# Side-chain swaps in a minibinder against RsfS

The target is the ribosomal silencing factor RsfS from Bacteroidota.

Target sequence: MKKKSAKSETEILVAEIVKGLEEKKGKNIVSLDLRGISNSVADFYVVCGGDSNTHVNALSGSVEVEVQKALDDKPWHIEGTSNGEWVLMDYVNVVVHIFQREQREHYNIEGLWADAVVKEYDEVA

Starting binder sequence: MTIRELYREAMRLLRELRETDDDERREELFEELYEIYEKMKKISPKQAELVYQYIRIYEKMYRNR

Backbone model:
Amino acid sequence: MKKKSAKSETEILVAEIVKGLEEKKGKNIVSLDLRGISNSVADFYVVCGGDSNTHVNALSGSVEVEVQKALDDKPWHIEGTSNGEWVLMDYVNVVVHIFQREQREHYNIEGLWADAVVKEYDEVA
Amino acid sequence: MTIRELYREAMRLLRELRETDDDERREELFEELYEIYEKMKKISPKQAELVYQYIRIYEKMYRNR
Repeated sequence: MKKKSAKSETEILVAEIVKGLEEKKGKNIVSLDLRGISNSVADFYVVCGGDSNTHVNALSGSVEVEVQKALDDKPWHIEGTSNGEWVLMDYVNVVVHIFQREQREHYNIEGLWADAVVKEYDEVA
Repeated sequence: MTIRELYREAMRLLRELRETDDDERREELFEELYEIYEKMKKISPKQAELVYQYIRIYEKMYRNR
């Protein structure tokens, strides 16, 4: 049961994921709220850019650390770390996509979900 | 079908794959997913990879455990 003011477990997970991305200076962090879209595979996507393959991997590692620390939670699967072009971290109801900046516009996952409710996160001041 | 329509259909199939407990239906869904992947690959190989990664993840979890 969700109260009018209470965050869902999934929204809390998104917040901790974003915190991990911000910790390592993730670029152009957005969340895509898919809950209003029929038959979506997840409730949220979180999309972030990194400046290099090393940065993408650092972002992925930071998310794992933050979510483990805050929620004692681990991803169901992580894929794509071998070359750092794109990392997918699947937390079941939330999926994290971290792209090297040059590749993000070619994958264009945001365009594939253009009808999602988008939230943009500013870089940490 | 557009690349977006193909991708969204793949996501619908992945959702059904997660929800079904019928092994025969799972096999049908994987075959449909690979067909979508091949169609997407002809349009945009990069965007097709978004589906392929999910297919591989779900095969590990649901097909040959």

No experiment stands behind the structures or binding outcomes described here; all are computed predictions.

## Round 1: M11N

M11, on helix 1 of the binder, rests against target V41 and W113. M11N substitutes a shorter, polar side chain. In a word, the prediction is neutral, and the starting design remains the reference, the best design so far.

N11 keeps W113 but loses V41. Elsewhere, hydrogen bonds from binder Y7 to target Y45 and from binder R8 to the target's L112 backbone disappear, while binder Y54 gains one to target D90. The gain may partly offset the losses.

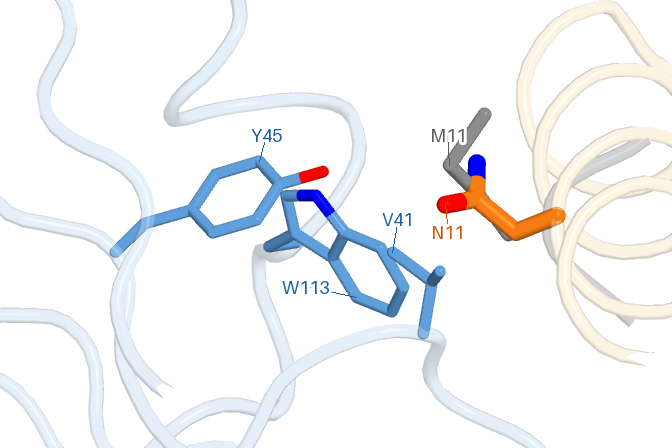
M11N near target V41, Y45 and W113, with the old side chain in gray, the new one in orange and target residues in blue. The close-ups each come from a single predicted structure, whose polar contacts are dashed; the discussion ignores those that don't recur across predictions.

## Round 2: R8G/E49D

Binder R8 lies against target I37 and W113, hydrogen-bonds to the L112 backbone and forms a salt bridge with D115. Binder E49, on helix 3, hydrogen-bonds to target Y107. The computed reading of R8G/E49D is a probable loss in affinity, and the pair is dropped.

The variant has no reliable pose. Glycine removes the whole arginine side chain and tends to destabilize helices, a plausible cause, although the shorter acid at position 49 may contribute.

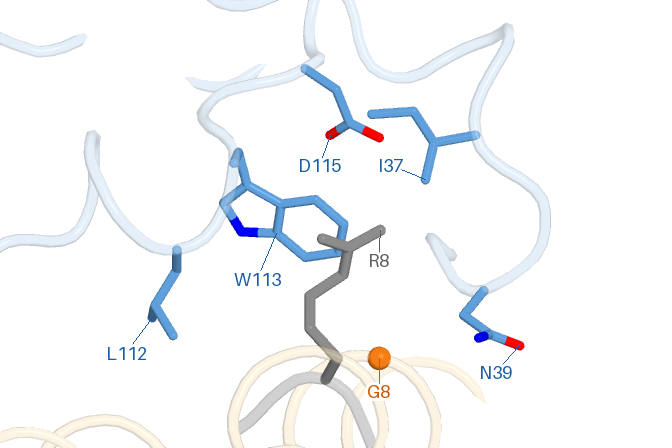
R8G with target I37, N39, L112, W113 and D115.

## Round 3: Y7E

Y7, on the binder's helix 1, hydrogen-bonds to target Y45 and W113 and packs against L112 and W113. From what the model says, Y7E likely diminishes binding severely, so tyrosine stays.

No dependable placement emerges for the variant. The swap presumably strips aromatic cover from a largely nonpolar patch and puts in its place a charge that is costly to bury.

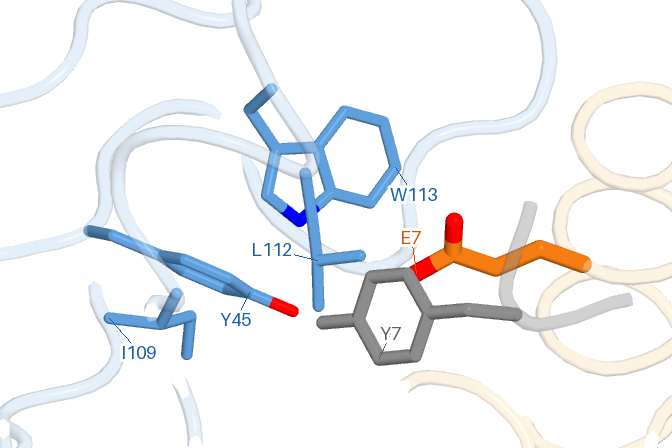
Y7E with target Y45, I109, L112 and W113.

## Round 4: R18K

Farther along helix 1, binder R18 donates a hydrogen bond to the backbone of target V92. R18K goes down as essentially no predicted change from the reference and is not adopted.

K18 bonds to the backbone of target V41 instead. Both side chains are long, flexible and cationic, so exchanging one backbone partner for another probably costs little.

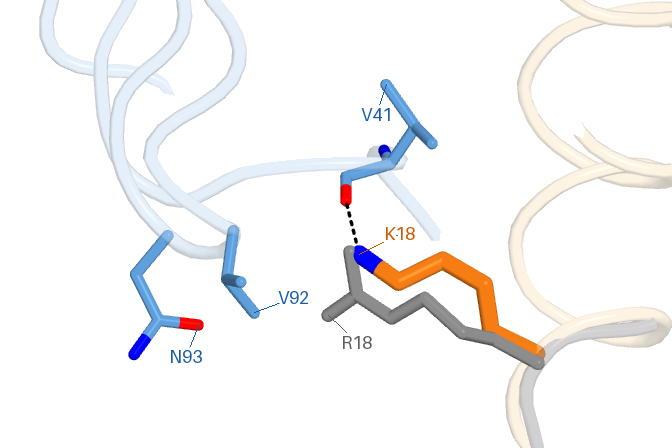
R18K with target V41, V92 and N93.

## Round 5: Y54L

Binder Y54, on helix 3, contacts V95 in a target strand. Y54L exchanges its ring for a smaller, branched hydrocarbon. Summed up in a word, the predicted result is worse, and the reference stands.

L54 meets target W86 in place of V95. Other contacts shift: binder K46 loses its hydrogen bond to target Q103 and its packing with Y107, while binder Y58 gains a hydrogen bond to target D90. Leucine's shape may seat the helix less favorably.

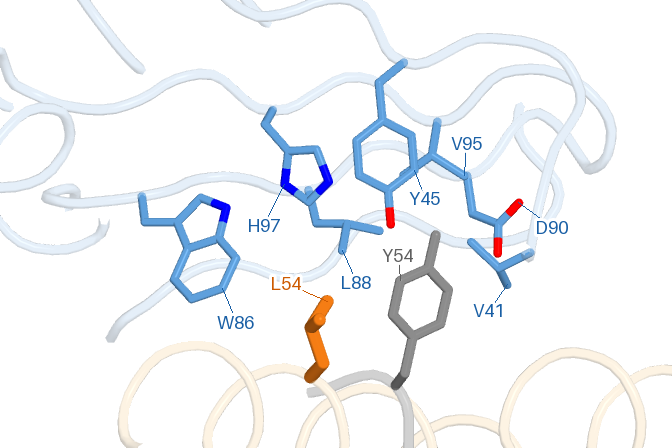
Y54L among target residues including W86, L88, D90 and V95.

## Round 6: M11F/R12H

Binder M11 touches target V41 and W113, and its neighbor R12 lies against N39 in a target loop. The model's reading of M11F/R12H is probably a large loss in affinity, and neither swap is kept.

The binding geometry is uncertain. A rigid phenyl ring may crowd a site that suits flexible methionine, or histidine may be a poor substitute for arginine; the two effects cannot be separated.

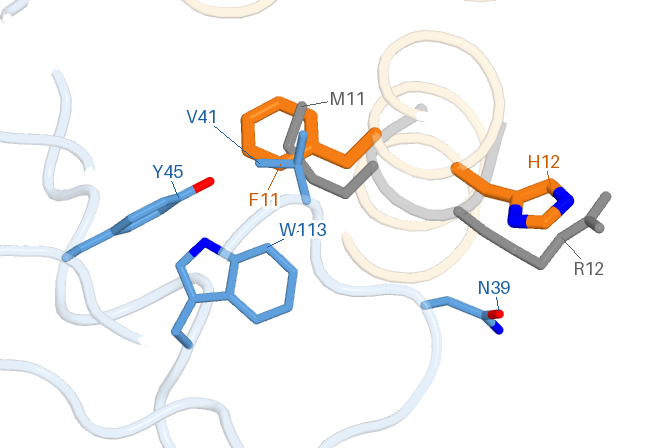
M11F/R12H with target N39, V41, Y45 and W113.

## Round 7: I3Y

Near the start of helix 1, binder I3 only grazes target L112. According to the model, I3Y likely weakens binding, and isoleucine is retained.

Y3 does pack against target L112, but binder Y7, R8 and K46 lose their respective hydrogen bonds to target W113, the L112 backbone and Q103. The larger ring seems to gain its contact by disturbing more useful ones.

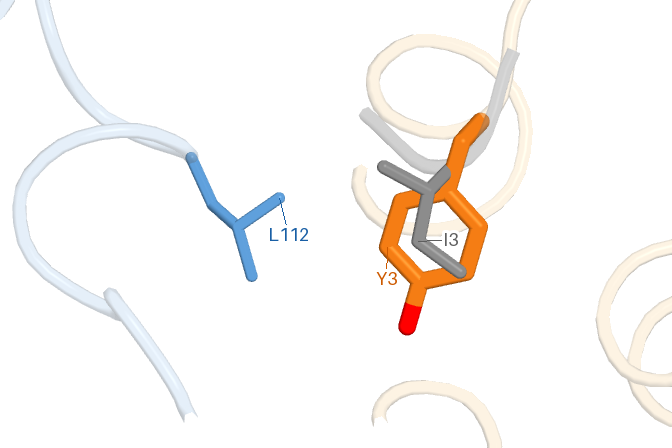
I3Y beside target L112.

## Round 8: Y7R/R12V

Binder Y7 engages target Y45, L112 and W113, while binder R12 touches target N39. Y7R/R12V registers as a steep predicted regression from the reference and is discarded.

The model cannot place this variant with confidence. Arginine can donate hydrogen bonds, but it probably cannot reproduce the fit of tyrosine's ring. Valine, a weak helix former, may add to the cost.

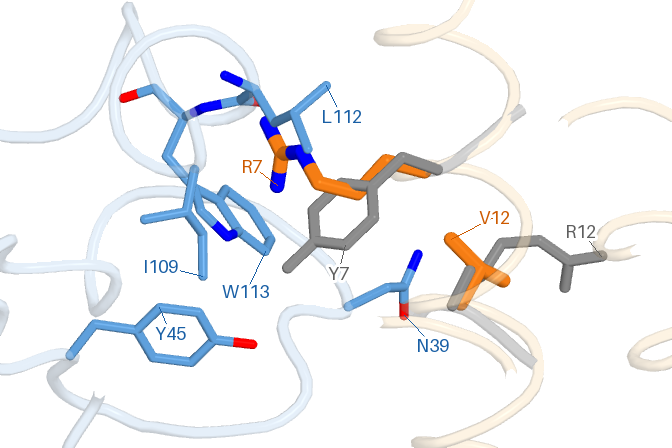
Y7R/R12V laid onto the earlier design's pose, with target N39, Y45, L112 and W113.

## Round 9: R4Y/Y7L

Binder R4 and Y7, a helical turn apart, both lean on target L112, and Y7 also hydrogen-bonds to target Y45 and W113. In short, the prediction for R4Y/Y7L is far worse, leaving the reference unchanged.

There is no trustworthy pose to inspect. Leucine is nonpolar but lacks both ring and hydroxyl, which suggests that hydrophobicity alone is insufficient at position 7. The accompanying R4Y keeps that inference tentative.

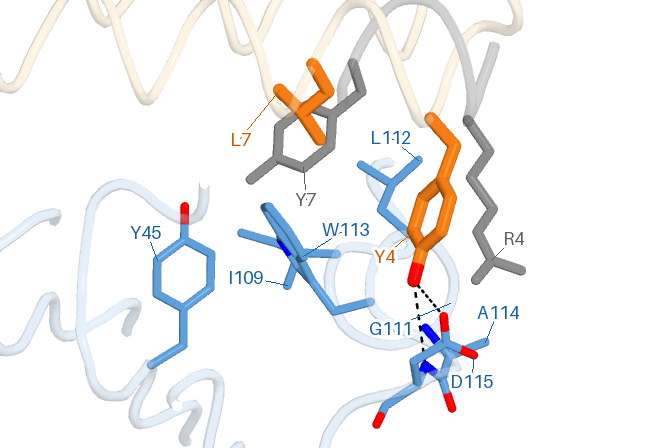
R4Y/Y7L with target residues including Y45, L112, W113 and D115.

## Round 10: Y54M

Y54M replaces the binder tyrosine that rests on target V95 with a flexible, unbranched side chain. The computed reading is a probable gain in affinity, and this variant becomes the reference.

M54 packs against target L88, another nonpolar strand residue. Since leucine fares worse at this position, simply removing the ring is an unlikely explanation. Methionine's reach and flexibility probably let it follow the surface better than either tyrosine or leucine.

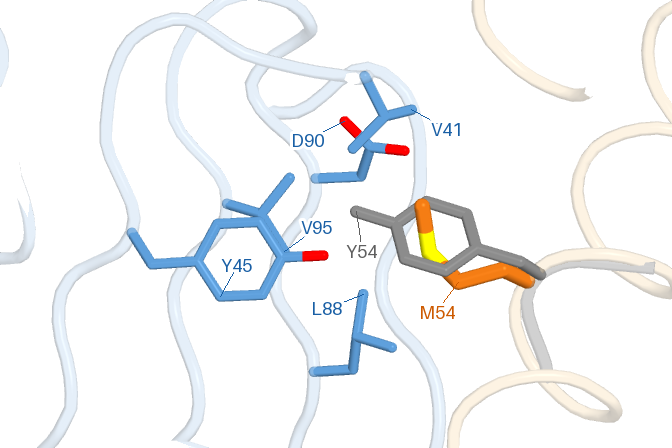
Y54M with target V41, Y45, L88, D90 and V95.

## Round 11: R12I/E49D

Binder R12 contacts target N39, and binder E49 now both packs against and hydrogen-bonds to target Y107. By the model's account, R12I/E49D likely diminishes binding sharply, and the pair is set aside.

I12 moves to target V41, while D49 keeps both interactions with Y107. On helix 1, binder Y7 loses its bond to target Y45, binder R8 leaves target I37 and binder M11 leaves target W113. A new salt bridge from binder R18 to target D90 apparently cannot compensate. Helix 1 may be displaced, though neither swap is tested alone.

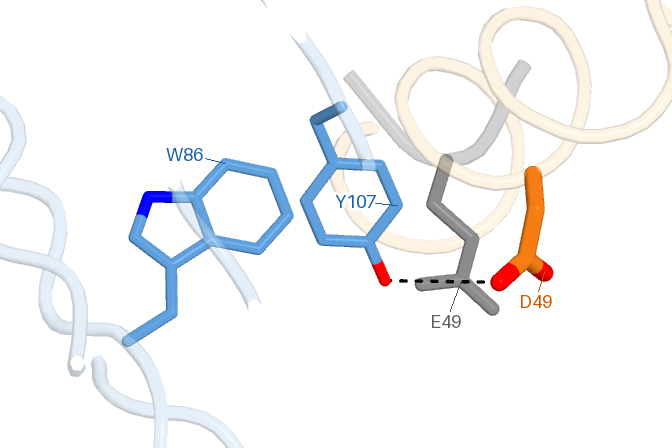
E49D with target W86 and Y107.

## Round 12: E49Q/M61Q

On helix 3, binder E49 bonds to target Y107, and binder M61 lies against target W76. E49Q/M61Q enters as a predicted improvement on the reference, and both swaps are carried forward with Y54M.

Q49 gives up Y107 and packs against target W86. Q61 preserves the W76 packing and adds hydrogen bonds to target W76 and H77. An amide on a chain of roughly methionine's length plausibly suits these rings, which carry polar nitrogens, but removing the charge at position 49 could matter too.

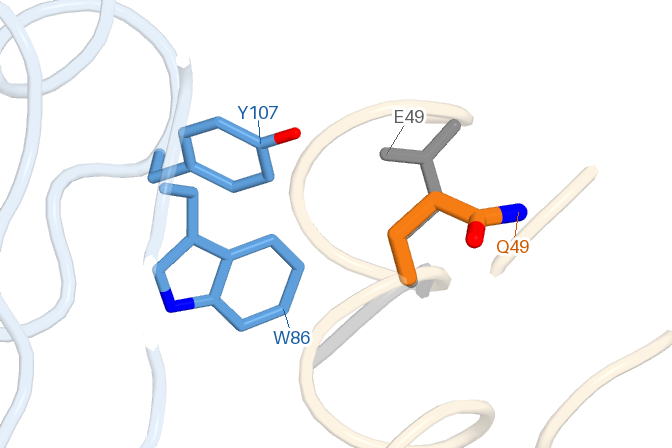
E49Q with target W86 and Y107.

## Round 13: R8H

Binder R8 spans target I37, W113, the L112 backbone and the carboxylate of D115. The one-word prediction for R8H is worse, so arginine stays.

H8 retains the backbone hydrogen bond and the W113 contact but loses I37 and the salt bridge. Histidine is shorter and mostly uncharged at neutral pH, which likely makes it a poorer partner for target D115.

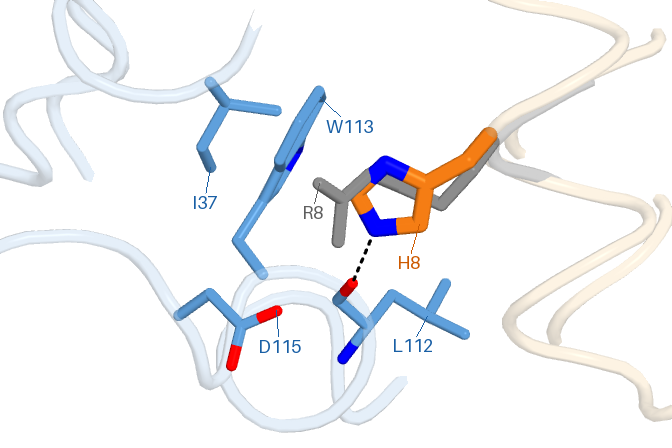
R8H with target I37, L112, W113 and D115.

## Round 14: R8H/R15K

This round pairs R8H, at the binder arginine that bridges to target D115, with R15K. Binder R15 touches target N39 and hydrogen-bonds to the S40 backbone. The calculation reads as a probable loss in affinity, and the reference holds.

H8 again lacks the contacts with target I37 and D115, while K15 keeps N39 without bonding to S40. R8H alone gives a similar outcome, so any separate cost of lysine is unresolved.

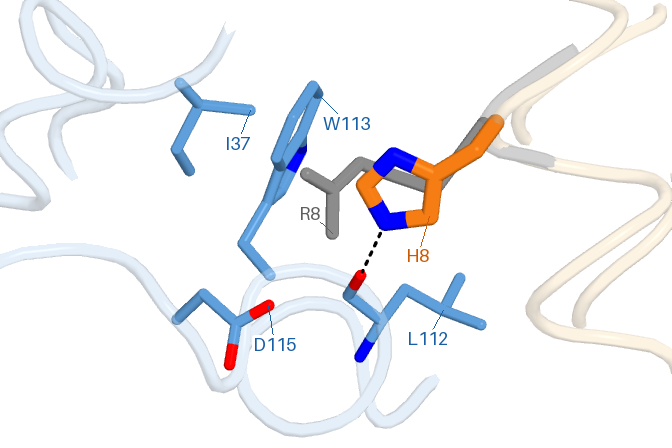
R8H in the paired variant, with target I37, L112, W113 and D115.

## Round 15: M11P

Binder M11 sits midway along helix 1, against target V41 and W113. From what the model says, M11P likely weakens binding greatly, and it is not retained.

The variant finds no well-defined position on the target. Asparagine is tolerated here, so the likelier problem is the backbone: proline lacks the amide hydrogen a helix needs and tends to introduce a kink.

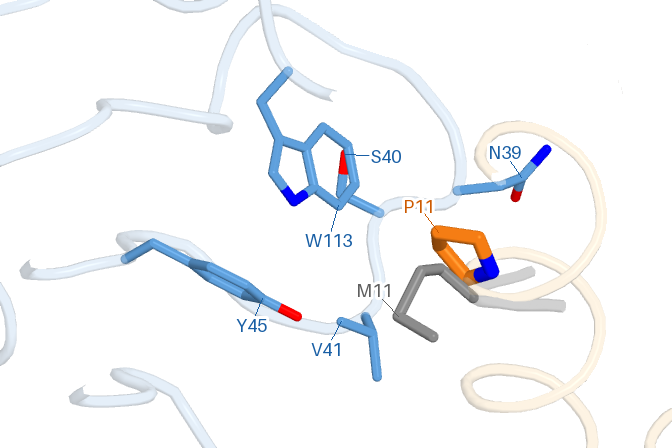
M11P laid onto the earlier design's pose, with target N39, S40, V41, Y45 and W113.

## Round 16: Q53G

Binder Q53, on helix 3, rests against target W86, and Q53G removes its side chain. The swap registers as a computed improvement on the reference and joins those carried forward.

G53 only brushes target E79, W86 and L88. Elsewhere, binder Y7 gains contact with target I109, binder M54 reaches target V95, and binder Q49 trades target W86 for a hydrogen bond to Y107. Binder R8 and R15 lose contact with target I37 and N39, respectively. Less bulk may let the helices settle more snugly, outweighing glycine's low helix propensity.

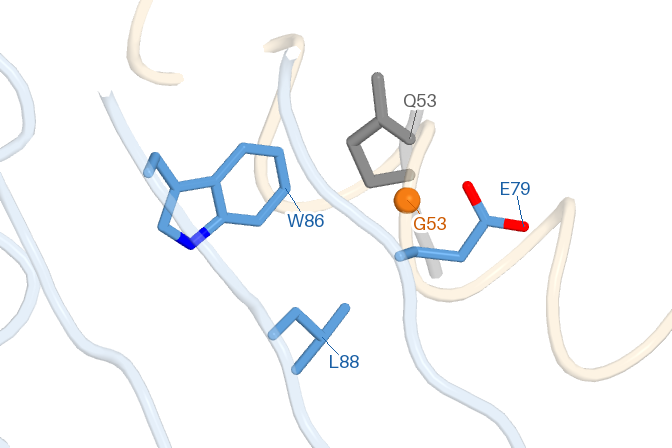
Q53G with target E79, W86 and L88.

## Round 17: Y58L

On helix 3, binder Y58 packs against target W76. Put briefly, Y58L is predicted to be far worse, and tyrosine remains.

Without a reliable pose, contacts cannot explain the size of the loss. One possibility is that the target's broad indole ring needs a larger, flatter partner than leucine.

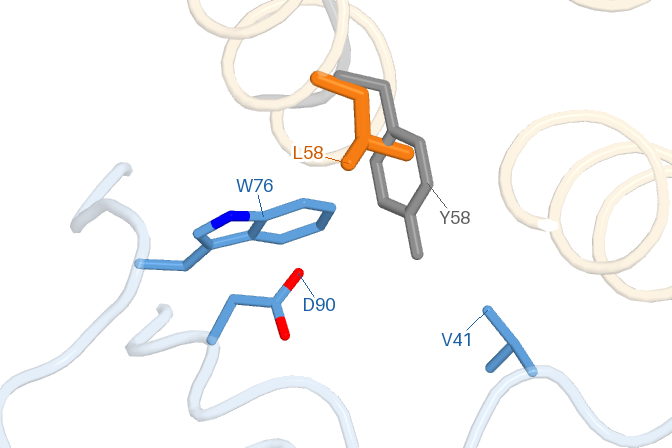
Y58L laid onto the earlier design's pose, with target V41, W76 and D90.

## Round 18: Q47F/Q49F

Binder Q47 lies against target Y107 and hydrogen-bonds to its backbone, while binder Q49 bonds to the same residue. The modelled reading of Q47F/Q49F is probably a heavy loss in affinity, and both glutamines stay.

How the variant would dock is unclear. Phenylalanine side chains can supply neither hydrogen bond and may crowd the site, but the share of each swap is unknown.

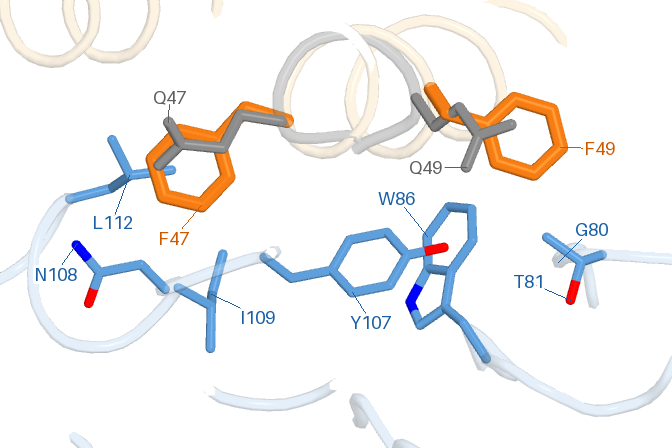
Q47F/Q49F laid onto the earlier design's pose, near target residues including W86, Y107, N108 and I109.

## Round 19: L50F

Binder L50, on helix 3, nestles among target W86, F99, Y107 and I109. L50F goes down as a large predicted regression from the reference and is not adopted.

The model offers no convincing arrangement for the complex. Leucine probably already fills this hydrophobic pocket, leaving too little room for a rigid ring.

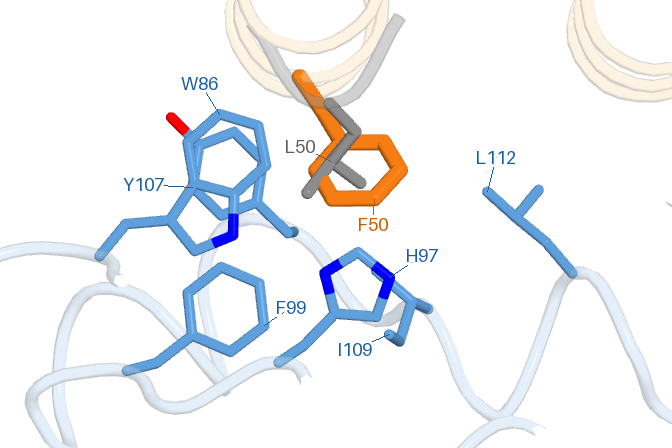
L50F laid onto the earlier design's pose, with target residues including W86, F99, Y107 and I109.

## The final design: E49Q/Q53G/Y54M/M61Q

The best design is the reference established in round 16. It is predicted to bind far better than the starting design, and its interface is modelled with confidence.

Final binder sequence: MTIRELYREAMRLLRELRETDDDERREELFEELYEIYEKMKKISPKQAQLVYGMIRIYEKQYRNR

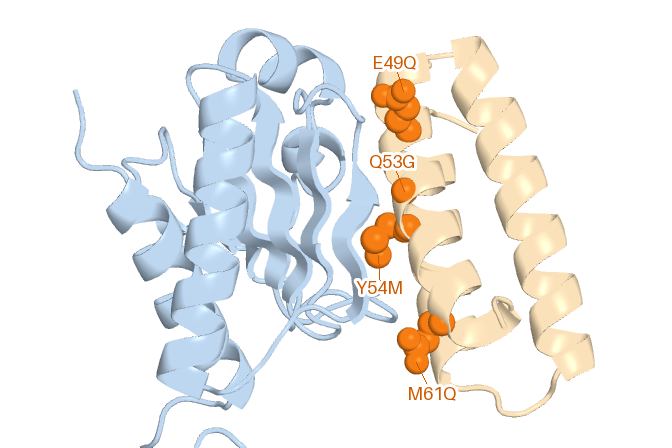
The whole final complex, with the target in pale blue, the binder in pale orange and side chains that differ from the start as orange spheres.

## What RsfS wants from a binder

On the binder's helix 1, the predictions favor tyrosine at position 7, combining hydrogen bonds to target Y45 and W113 with packing against I109, L112 and W113. At position 8 they favor arginine, which reaches target D115. Position 11 accepts methionine or asparagine, and position 18 arginine or lysine. Keeping binder R12 looks prudent, since every variant lacking it fares far worse, although each carries a second swap.

On helix 3, the predictions favor nonpolar side chains of matching shape: leucine at 50 in the target's W86, F99, Y107 and I109 pocket, methionine at 54 over target L88 and V95, and tyrosine at 58 against target W76. Glycine is preferred to glutamine at 53. Glutamines at 49 and 61, favored as a pair, hydrogen-bond to target Y107 and to W76 and H77, respectively. Binder K46, R56 and K60 form modelled salt bridges with target E85 or E79, and binder I57 lies across the target's strands, but these positions are untested.

The predictions argue against replacing binder Y7, shortening R8, putting proline within helix 1, placing leucine at 54 or 58, and adding aromatic bulk at 3, at 50, or at 47 and 49 together. They favor side chains that fit their sites while leaving the rest of the interface well seated.